A phenylalanine flanked by an aspartate and an alanine marks the site on this target, the tRNA (guanine-N(1)-)-methyltransferase of Protochlamydia amoebophila. The binder is a helical miniprotein of 89 residues. Every structure and binding effect described here is computed, with nothing measured at the bench.

Target sequence: MIVDILSLFPGYFKGPFDESILKRAQEKGLLTIRLTDIRDFADNRFHRVDDRPYGGGPGMVMMPQPVTMAIQHVKTPEAKVIYLSPQGRTLNAVKCRQLALEKHLILLCGHYEGIDQRVLDEEVDEEISIGDYVLTNGCLAAIVLLDAFSRFIPGVLGHPSAAAEDSFEGGLLDYPHYTRPEVFQGCSVPNVLLSGNHQEIAKWRHEQALKKTQEIRPDLLA

Starting binder: MSVEEILEKAKGLLEEGKYEELADFAYDMIWAYYYEARKDKTAKSYKAIRILAEVMAANSKAVKTGDYELLFREMQKLKEVERLLEEMR

Folding the sequences together gives this model.
């Protein structure tokens, strides 16, 4: 898989992809990450990638011309262009599995108040949110997205079943986890987990996951 | 403006050492052809757009490195863009 990341701050991506699983995935040729500075496509006469929004309002908006040409520079027939935006559909495990099947992804990082809507309408295939909050820019969201979906790329994880057993794969929050010692500060590990009865352990874990989900994320049960 | 006229003007700007004017002129011509190519959604129009993006990348590199000879060589690709756009009519 090839991933092109388009941003105003390529320096955000120093480090996150140079360690751990993502480093190994790149060394194995499972993933190639390329960085493009959108500033390289700005009109040199004005030295700008942003301007004031039409209709007034706070802040600045990314101009359509440099973003459009940066996209076209890296675009292939197989490319899917993703804009990281709080207005996008919230990322989930289903989306991550779908993205892991793509041959070429272009991750467009928003800066300022966002990107001129005409670029989103013409060049972007999908908007994705990482949650209901606003970041200083889209670079961190691109890191989160890439980290989250790369787990589903074949060969990235050591065991193919590890991604299938993660939280949100069964529609529930995770069950509580216990390890040694058996008693900590006067509190014992639940007896069912000590029983060796795997059927009762699975039943208890499901009940705990369902209880937690009903309490915190009832929307997952709809 | 025909690509022949564009290349003649670009050559003149290059020979006179008017590098900023060359880069500005190339930028405007690339966008002019982009707007024409974007009117259609054909294999030929997409090929033209990819070539224009390559010439734009060369324009940006020339501004960064001073290699305006490279920019002029890449601008020859505009001949293929003109051919592709004429074939769309």
């Amino acid at each position: 898989m090839i991933v092109d990341i388009l941003s105003l701050f390529p320096g955000y991506f120093k480090g996150p992809f140079d360690e751990s699983i993502l480093k190994r995935a790149q060394e194995k040729g499972l993933l190639t990450i390329r960085l493009t500075d959108i500033r390289d496509f700005a009109d040199n006469r004005f030295h700008r990638v942003d301007d004031r929004p039409y209709g007034g309002g706070p802040g600045m908006v990314m101009m359509p011309q440099p973003v459009t040409m940066a996209i076209q520079h890296v675009k292939t027939p197989e490319a899917k262009v993703i804009y990281l935006s709080p207005q996008g559909r919230t990322l989930n495990a289903v989306k991550c599995r779908q993205l892991a099947l793509e041959k070429h992804l272009i991750l467009l990082c928003g800066h300022y108040e966002g990107i001129d809507q005409r670029v989103l309408d013409e060049e972007v295939d999908e908007e994705i949110s990482i949650g209901d909050y606003v970041l200083t820019n889209g670079c961190l969201a691109a890191i989160v997205l890439l980290d989250a979906f790369s787990r589903f790329i074949p060969g990235v994880l050591g065991h193919p079943s590890a991604a299938a057993e993660d939280s949100f794969e069964g529609g529930l929050l995770d069950y509580p986890h216990y390890t040694r010692p058996e008693v900590f500060q006067g509190c014992s590990v639940p007896n069912v987990l000590l029983s060796g009865n795997h059927q009762e352990i699975a039943k208890w874990r499901h009940e705990q996951a369902l209880k937690k989900t009903q309490e915190i994320r009832p929307d997952l049960l709809a | 403006m025909s690509v022949e006229e564009i290349l003649e003007k670009a050559k003149g700007l290059l020979e006179e050492g008017k590098y900023e004017e060359l880069a500005d002129f190339a930028y405007d011509m690339i966008w002019a052809y982009y707007y024409e190519a974007r009117k259609d959604k054909t294999a030929k129009s997409y090929k033209a757009i990819r070539i224009l993006a390559e010439v734009m990348a060369a324009n940006s590199k020339a501004v960064k490195t001073g290699d305006y000879e490279l920019l002029f060589r890449e601008m020859q690709k505009l001949k293929e863009v003109e051919r592709l756009l004429e074939e769309m009519r």

Each step makes one or more substitutions in the working design, the best binder so far.

## Step 1: D24->E

Does D24->E bring stronger predicted binding than the starting design has? No, it weakens, and D24 stays. This aspartate on binder helix 2 forms a salt bridge with target R45, close to the like charge of target D43. The longer glutamate escapes that repulsion but only rests against R45, so the lost bridge may be the cost.

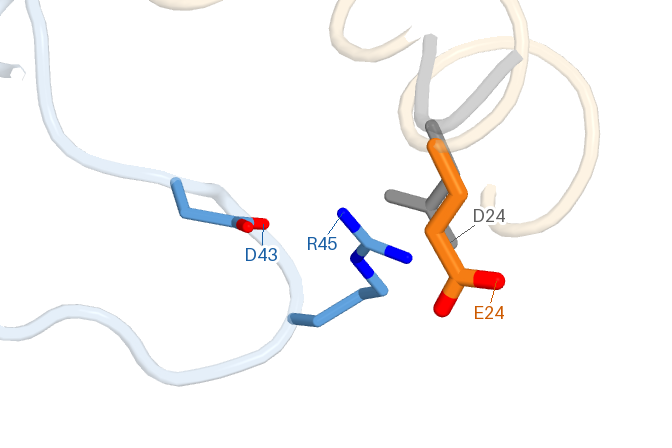
D24->E, with the old side chain in gray, the new one in orange, and target D43 and R45 in blue. Here and below, any dashes link polar atoms that lie close in one sampled model; the description keeps to bonds found in a majority of the models.

## Step 2: K64->Q

Is the K64->Q version a better binder than the working design? No, it is predicted to be slightly poorer, and is dropped. On binder helix 3, a salt bridge to target D40 becomes a hydrogen bond. A neutral amide probably attracts the carboxylate less than lysine does.

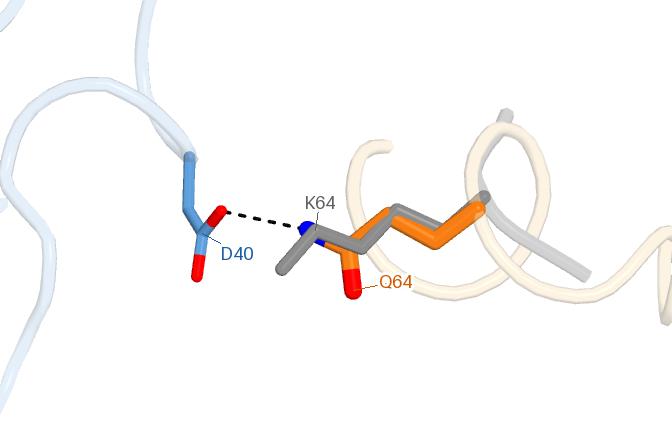
K64->Q beside target D40.

## Step 3: M56->Y

Would one expect the M56->Y variant to bind less well? No, far better binding is predicted, and it becomes the working design. Methionine on binder helix 3 lies against target F41 and M69. Tyrosine keeps both contacts and adds a hydrogen bond to the F41 backbone. A ring tipped with a hydroxyl seems to suit a hydrophobic patch with a polar edge.

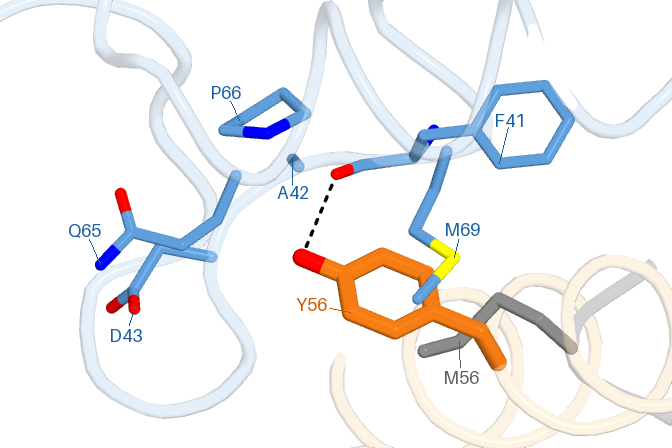
M56->Y among target F41, A42, D43 and M69.

## Step 4: L71->F

How does L71->F change engagement with the target? It slightly strengthens modelled engagement and is carried forward. Neither side chain, on binder helix 4, touches the target steadily. Binder R50 gains a contact with target H73, but any effect of the ring is presumably indirect.

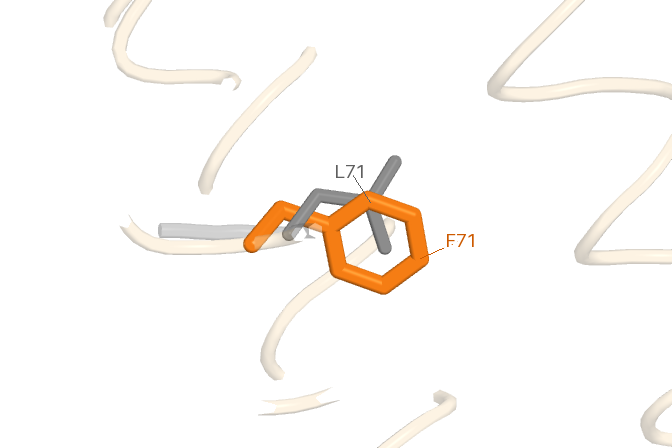
L71->F, with no target residue near enough to be drawn.

## Step 5: S60->I

After S60->I, does the binder hold the target more or less tightly? Far less tightly, by prediction, so S60 stays. This serine on binder helix 3 hydrogen-bonds to the backbone of target A42. Isoleucine leans on target D43 instead, and binder Y46 loses contact with target K75 and T76. Branched hydrocarbon appears a poor replacement for a small hydroxyl facing backbone.

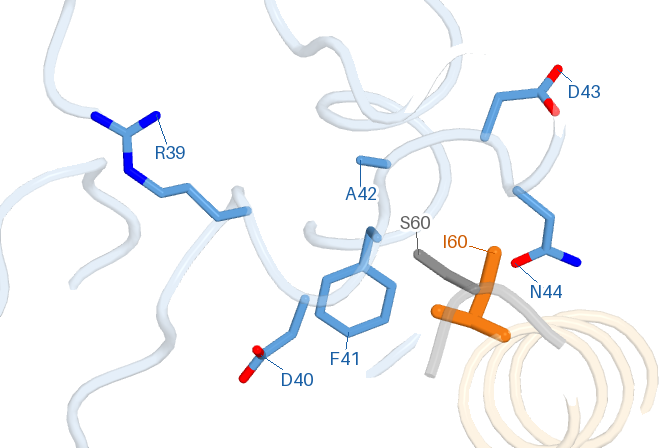
S60->I beside the target stretch from R39 to N44.

## Step 6: A57->L

Is predicted binding worse or better with A57->L? Worse, and alanine is kept. A57, on binder helix 3, touches target F41. Leucine also reaches target D40 and H73, but binder Y27 no longer nestles against target D43 and R45. Its branched shape may unsettle neighbouring contacts.

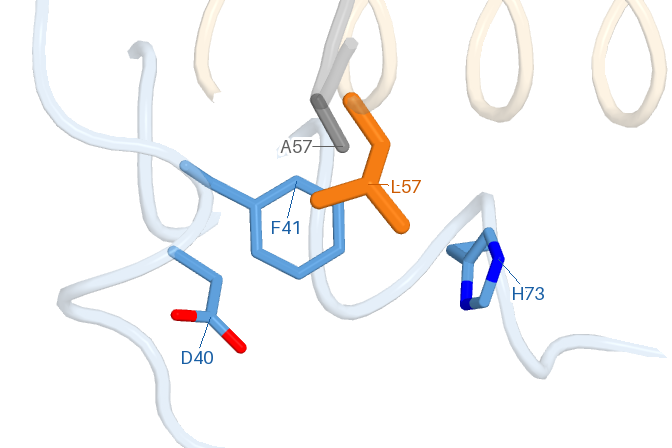
A57->L with target D40, F41 and H73.

## Step 7: Y27->R

Does Y27->R bring stronger binding? No, computed binding about matches the working design, which stands. On binder helix 2, tyrosine hydrogen-bonds to target D43 and lies along D43, N44 and R45. Arginine touches only D43, bonding to its backbone. Meanwhile target R45 swaps its salt bridge from binder D28 to E20, so gains and losses may cancel.

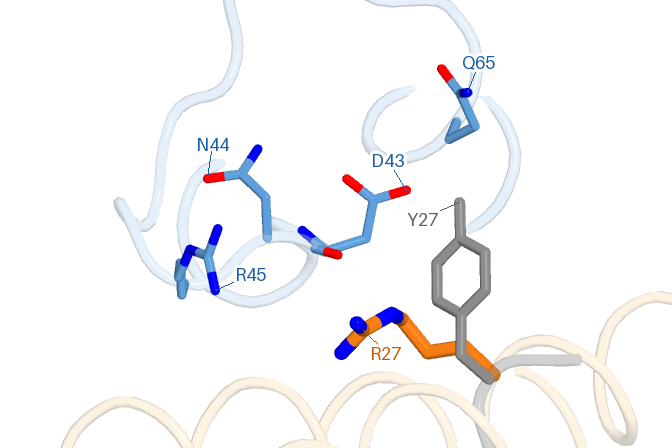
Y27->R near target D43, N44, R45 and Q65.

## Step 8: R38->Y

Is the R38->Y version the better binder? No, it is predicted to be far poorer, and is discarded. R38, on binder helix 2, forms salt bridges with target E122 and E123, which neutral tyrosine cannot do. The variant cannot be placed reliably on the target, so its contacts are unknown and the lost charge is only a likely explanation.

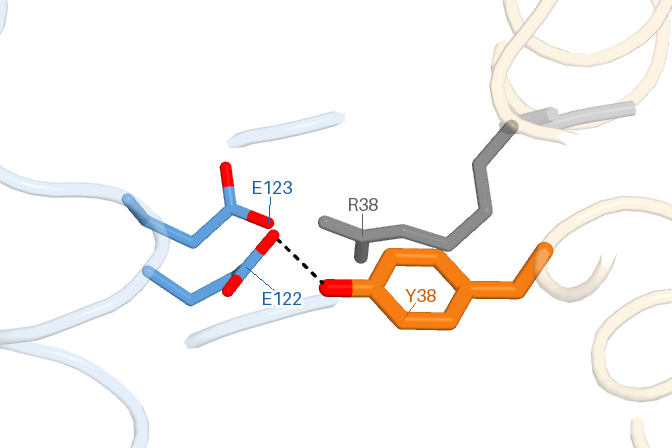
R38->Y with target E122 and E123.

## Step 9: I49->K, V63->Q and F72->Y

Would one expect I49->K, V63->Q and F72->Y together to weaken binding? No, slightly better binding is predicted, and all three join the working design. On binder helix 3, K49 rests on target Q72 as isoleucine did, and Q63, like valine, only grazes the target loop around N44. Binder position 72, on helix 4, still makes no steady contact. Binder Y27 moves its hydrogen bond from target D43 to the A42 backbone. No single substitution can take the credit.

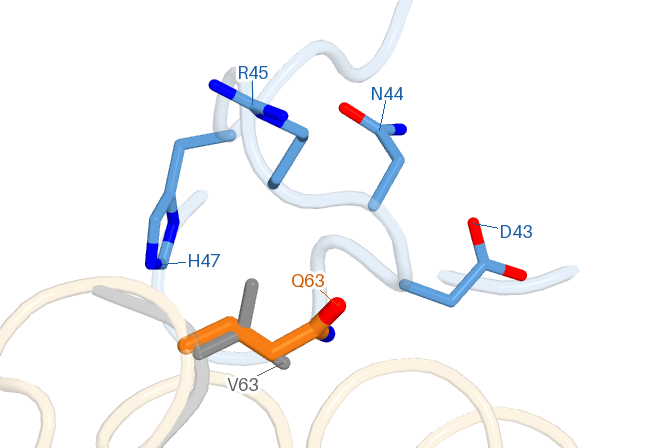
V63->Q near target D43, N44, R45 and H47.

## Step 10: A57->M

How does A57->M change engagement? It leaves predicted engagement about the same, so A57 remains. Methionine keeps the contact with target F41 and adds target D40. Unbranched and flexible, it may fit where leucine fits poorly, though the extra surface brings no evident benefit.

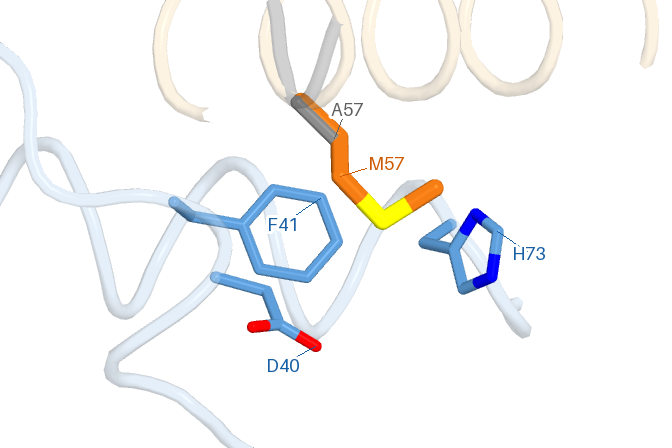
A57->M with target D40, F41 and H73.

## Step 11: Y34->M

After Y34->M, is the target held more or less tightly? Less tightly, the prediction says, and Y34 stays. This tyrosine on binder helix 2 covers target T68, M69 and Q72 and hydrogen-bonds to target E123. Methionine keeps only M69 and Q72, suggesting that the ring's breadth, its hydroxyl or both matter.

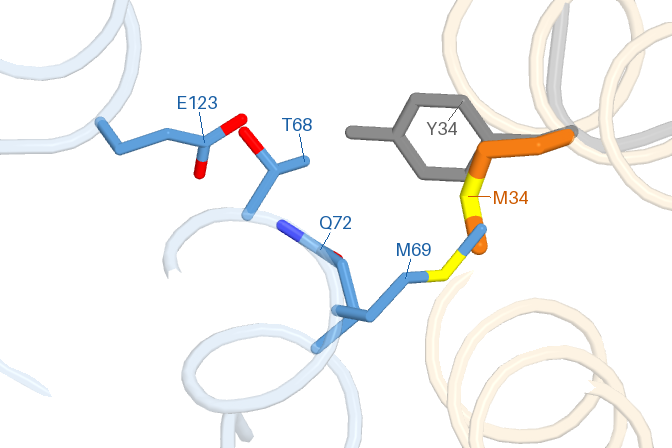
Y34->M facing target T68, M69, Q72 and E123.

## Step 12: Y34->T

Is computed binding worse or better with Y34->T? Worse, so tyrosine stays again. Threonine touches target M69 and hydrogen-bonds to target Q72, but loses T68 and E123, as methionine does. A hydroxyl on so short a side chain apparently cannot replace tyrosine's reach.

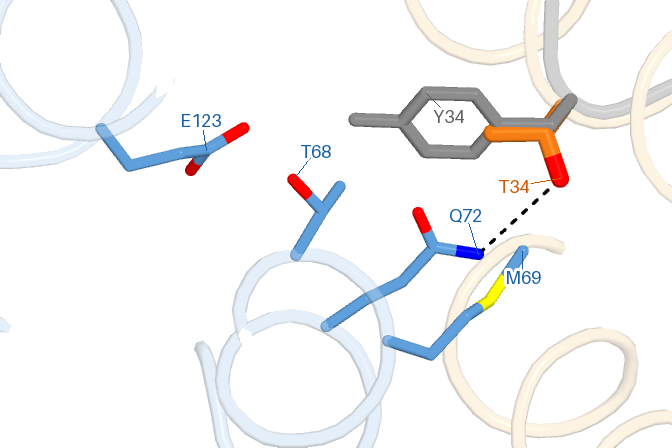
Y34->T facing target T68, M69, Q72 and E123.

## Step 13: S60->M

Does S60->M bring stronger binding? No, predicted binding weakens greatly, and serine is retained. Methionine lies against target F41 and N44 but gives up the hydrogen bond to the target A42 backbone, and binder Y27 loses its own bond there. Since flexible methionine suffers as isoleucine does, the position probably needs small size, a hydroxyl or both.

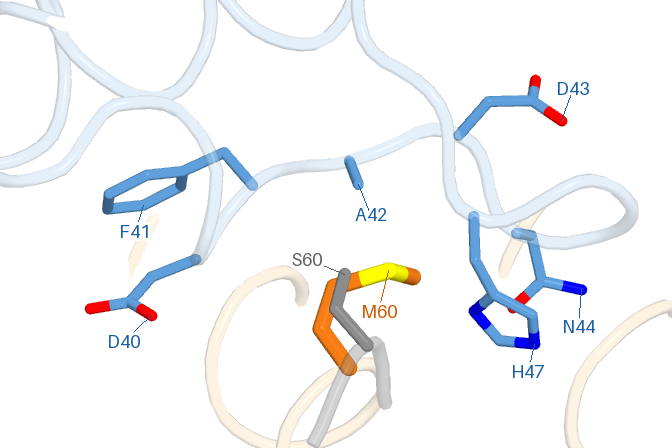
S60->M among target F41, A42, D43 and N44.

## Step 14: R38->K, Y56->M and Q63->V

Is a version with R38->K, Y56->M and Q63->V the better binder? No, it is modelled as poorer, and none is kept. Binder K38 preserves the salt bridge to target E122, and V63 settles against target N44 and H47. Binder M56 holds target M69 but loses tyrosine's contacts with target F41 and D43, including a hydrogen bond. Step 3 makes that reversal the likeliest cause, though this step does not isolate it.

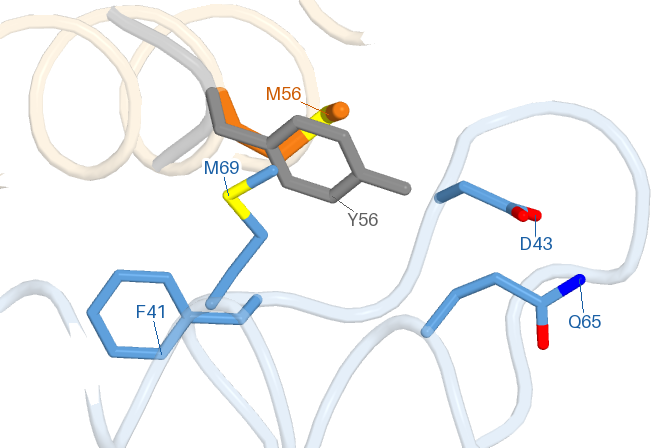
Y56->M with target F41, D43, Q65 and M69.

## Step 15: A53->Y

Would one expect the A53->Y variant to bind less well? Yes, far weaker binding is predicted, and A53 stays. This alanine on binder helix 3 tucks against target M69, Q72 and H73. Tyrosine reaches target F41 and hydrogen-bonds to H73, but the whole binder shifts, and its R38 loses the salt bridge to target E122. The ring is probably too large for the space.

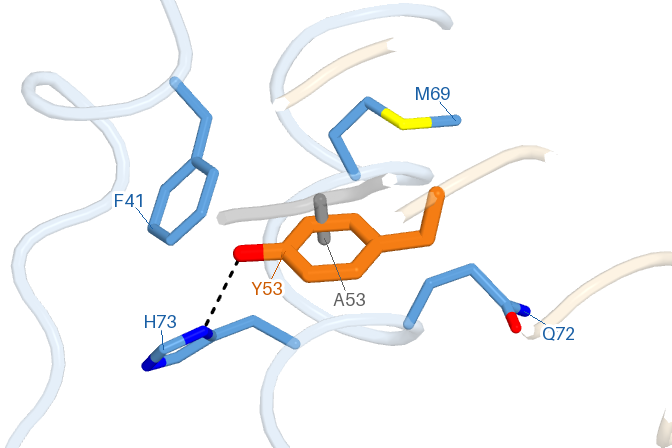
A53->Y among target F41, M69, Q72 and H73.

## Step 16: Y27->A, K49->Q and R50->V

How do Y27->A, K49->Q and R50->V change engagement? They greatly weaken it in the prediction, and are dropped. Binder A27 loses the hydrogen bond to the target A42 backbone and the contact with target D43. On binder helix 3, Q49 and V50 merely brush target Q72 and H73, where the longer side chains rested. All three give up contact, so the blame cannot be divided.

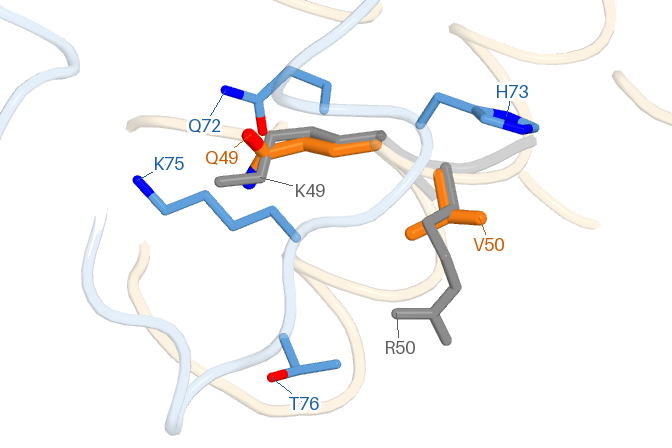
R50->V and K49->Q near target Q72, H73, K75 and T76.

## What this target wants

The best design overall is the one from step 9, carrying I49->K, M56->Y, V63->Q, L71->F and F72->Y. It is predicted to bind far better than the start, with a confidently modelled interface.

Final binder: MSVEEILEKAKGLLEEGKYEELADFAYDMIWAYYYEARKDKTAKSYKAKRILAEVYAANSKAQKTGDYELFYREMQKLKEVERLLEEMR

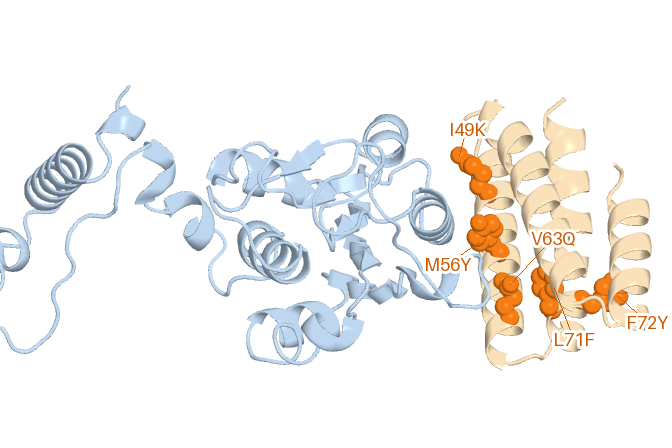
The final complex, with the target in pale blue, the binder in pale orange and side chains changed from the start as orange spheres.

The predictions favor aromatic side chains over the target's F41 and M69 patch, especially tyrosines that also reach a polar partner. Binder Y56 covers both residues and bonds to target D43, while binder Y34 spans target T68, M69 and Q72 and bonds to E123. Binder W31 lies over target Q65, T68 and M69, and binder Y46 over target K75 to P77, though neither is varied here.

Around that core, they favor a positive charge at binder position 38 facing target E122, and serine at binder position 60 bonding to the target A42 backbone. Long side chains at binder positions 27, 49 and 50 seem useful as a group, with arginine about as good as tyrosine at 27. Binder D24 is preferred to glutamate, and K64 slightly to glutamine.

Alanine suffices at binder positions 53 and 57. The predictions argue against tyrosine at 53 or 38, leucine at 57, large hydrophobic side chains at 60, and giving up the ring at 34 or 56. On this surface, a new contact is worth having only if the established ones largely survive it.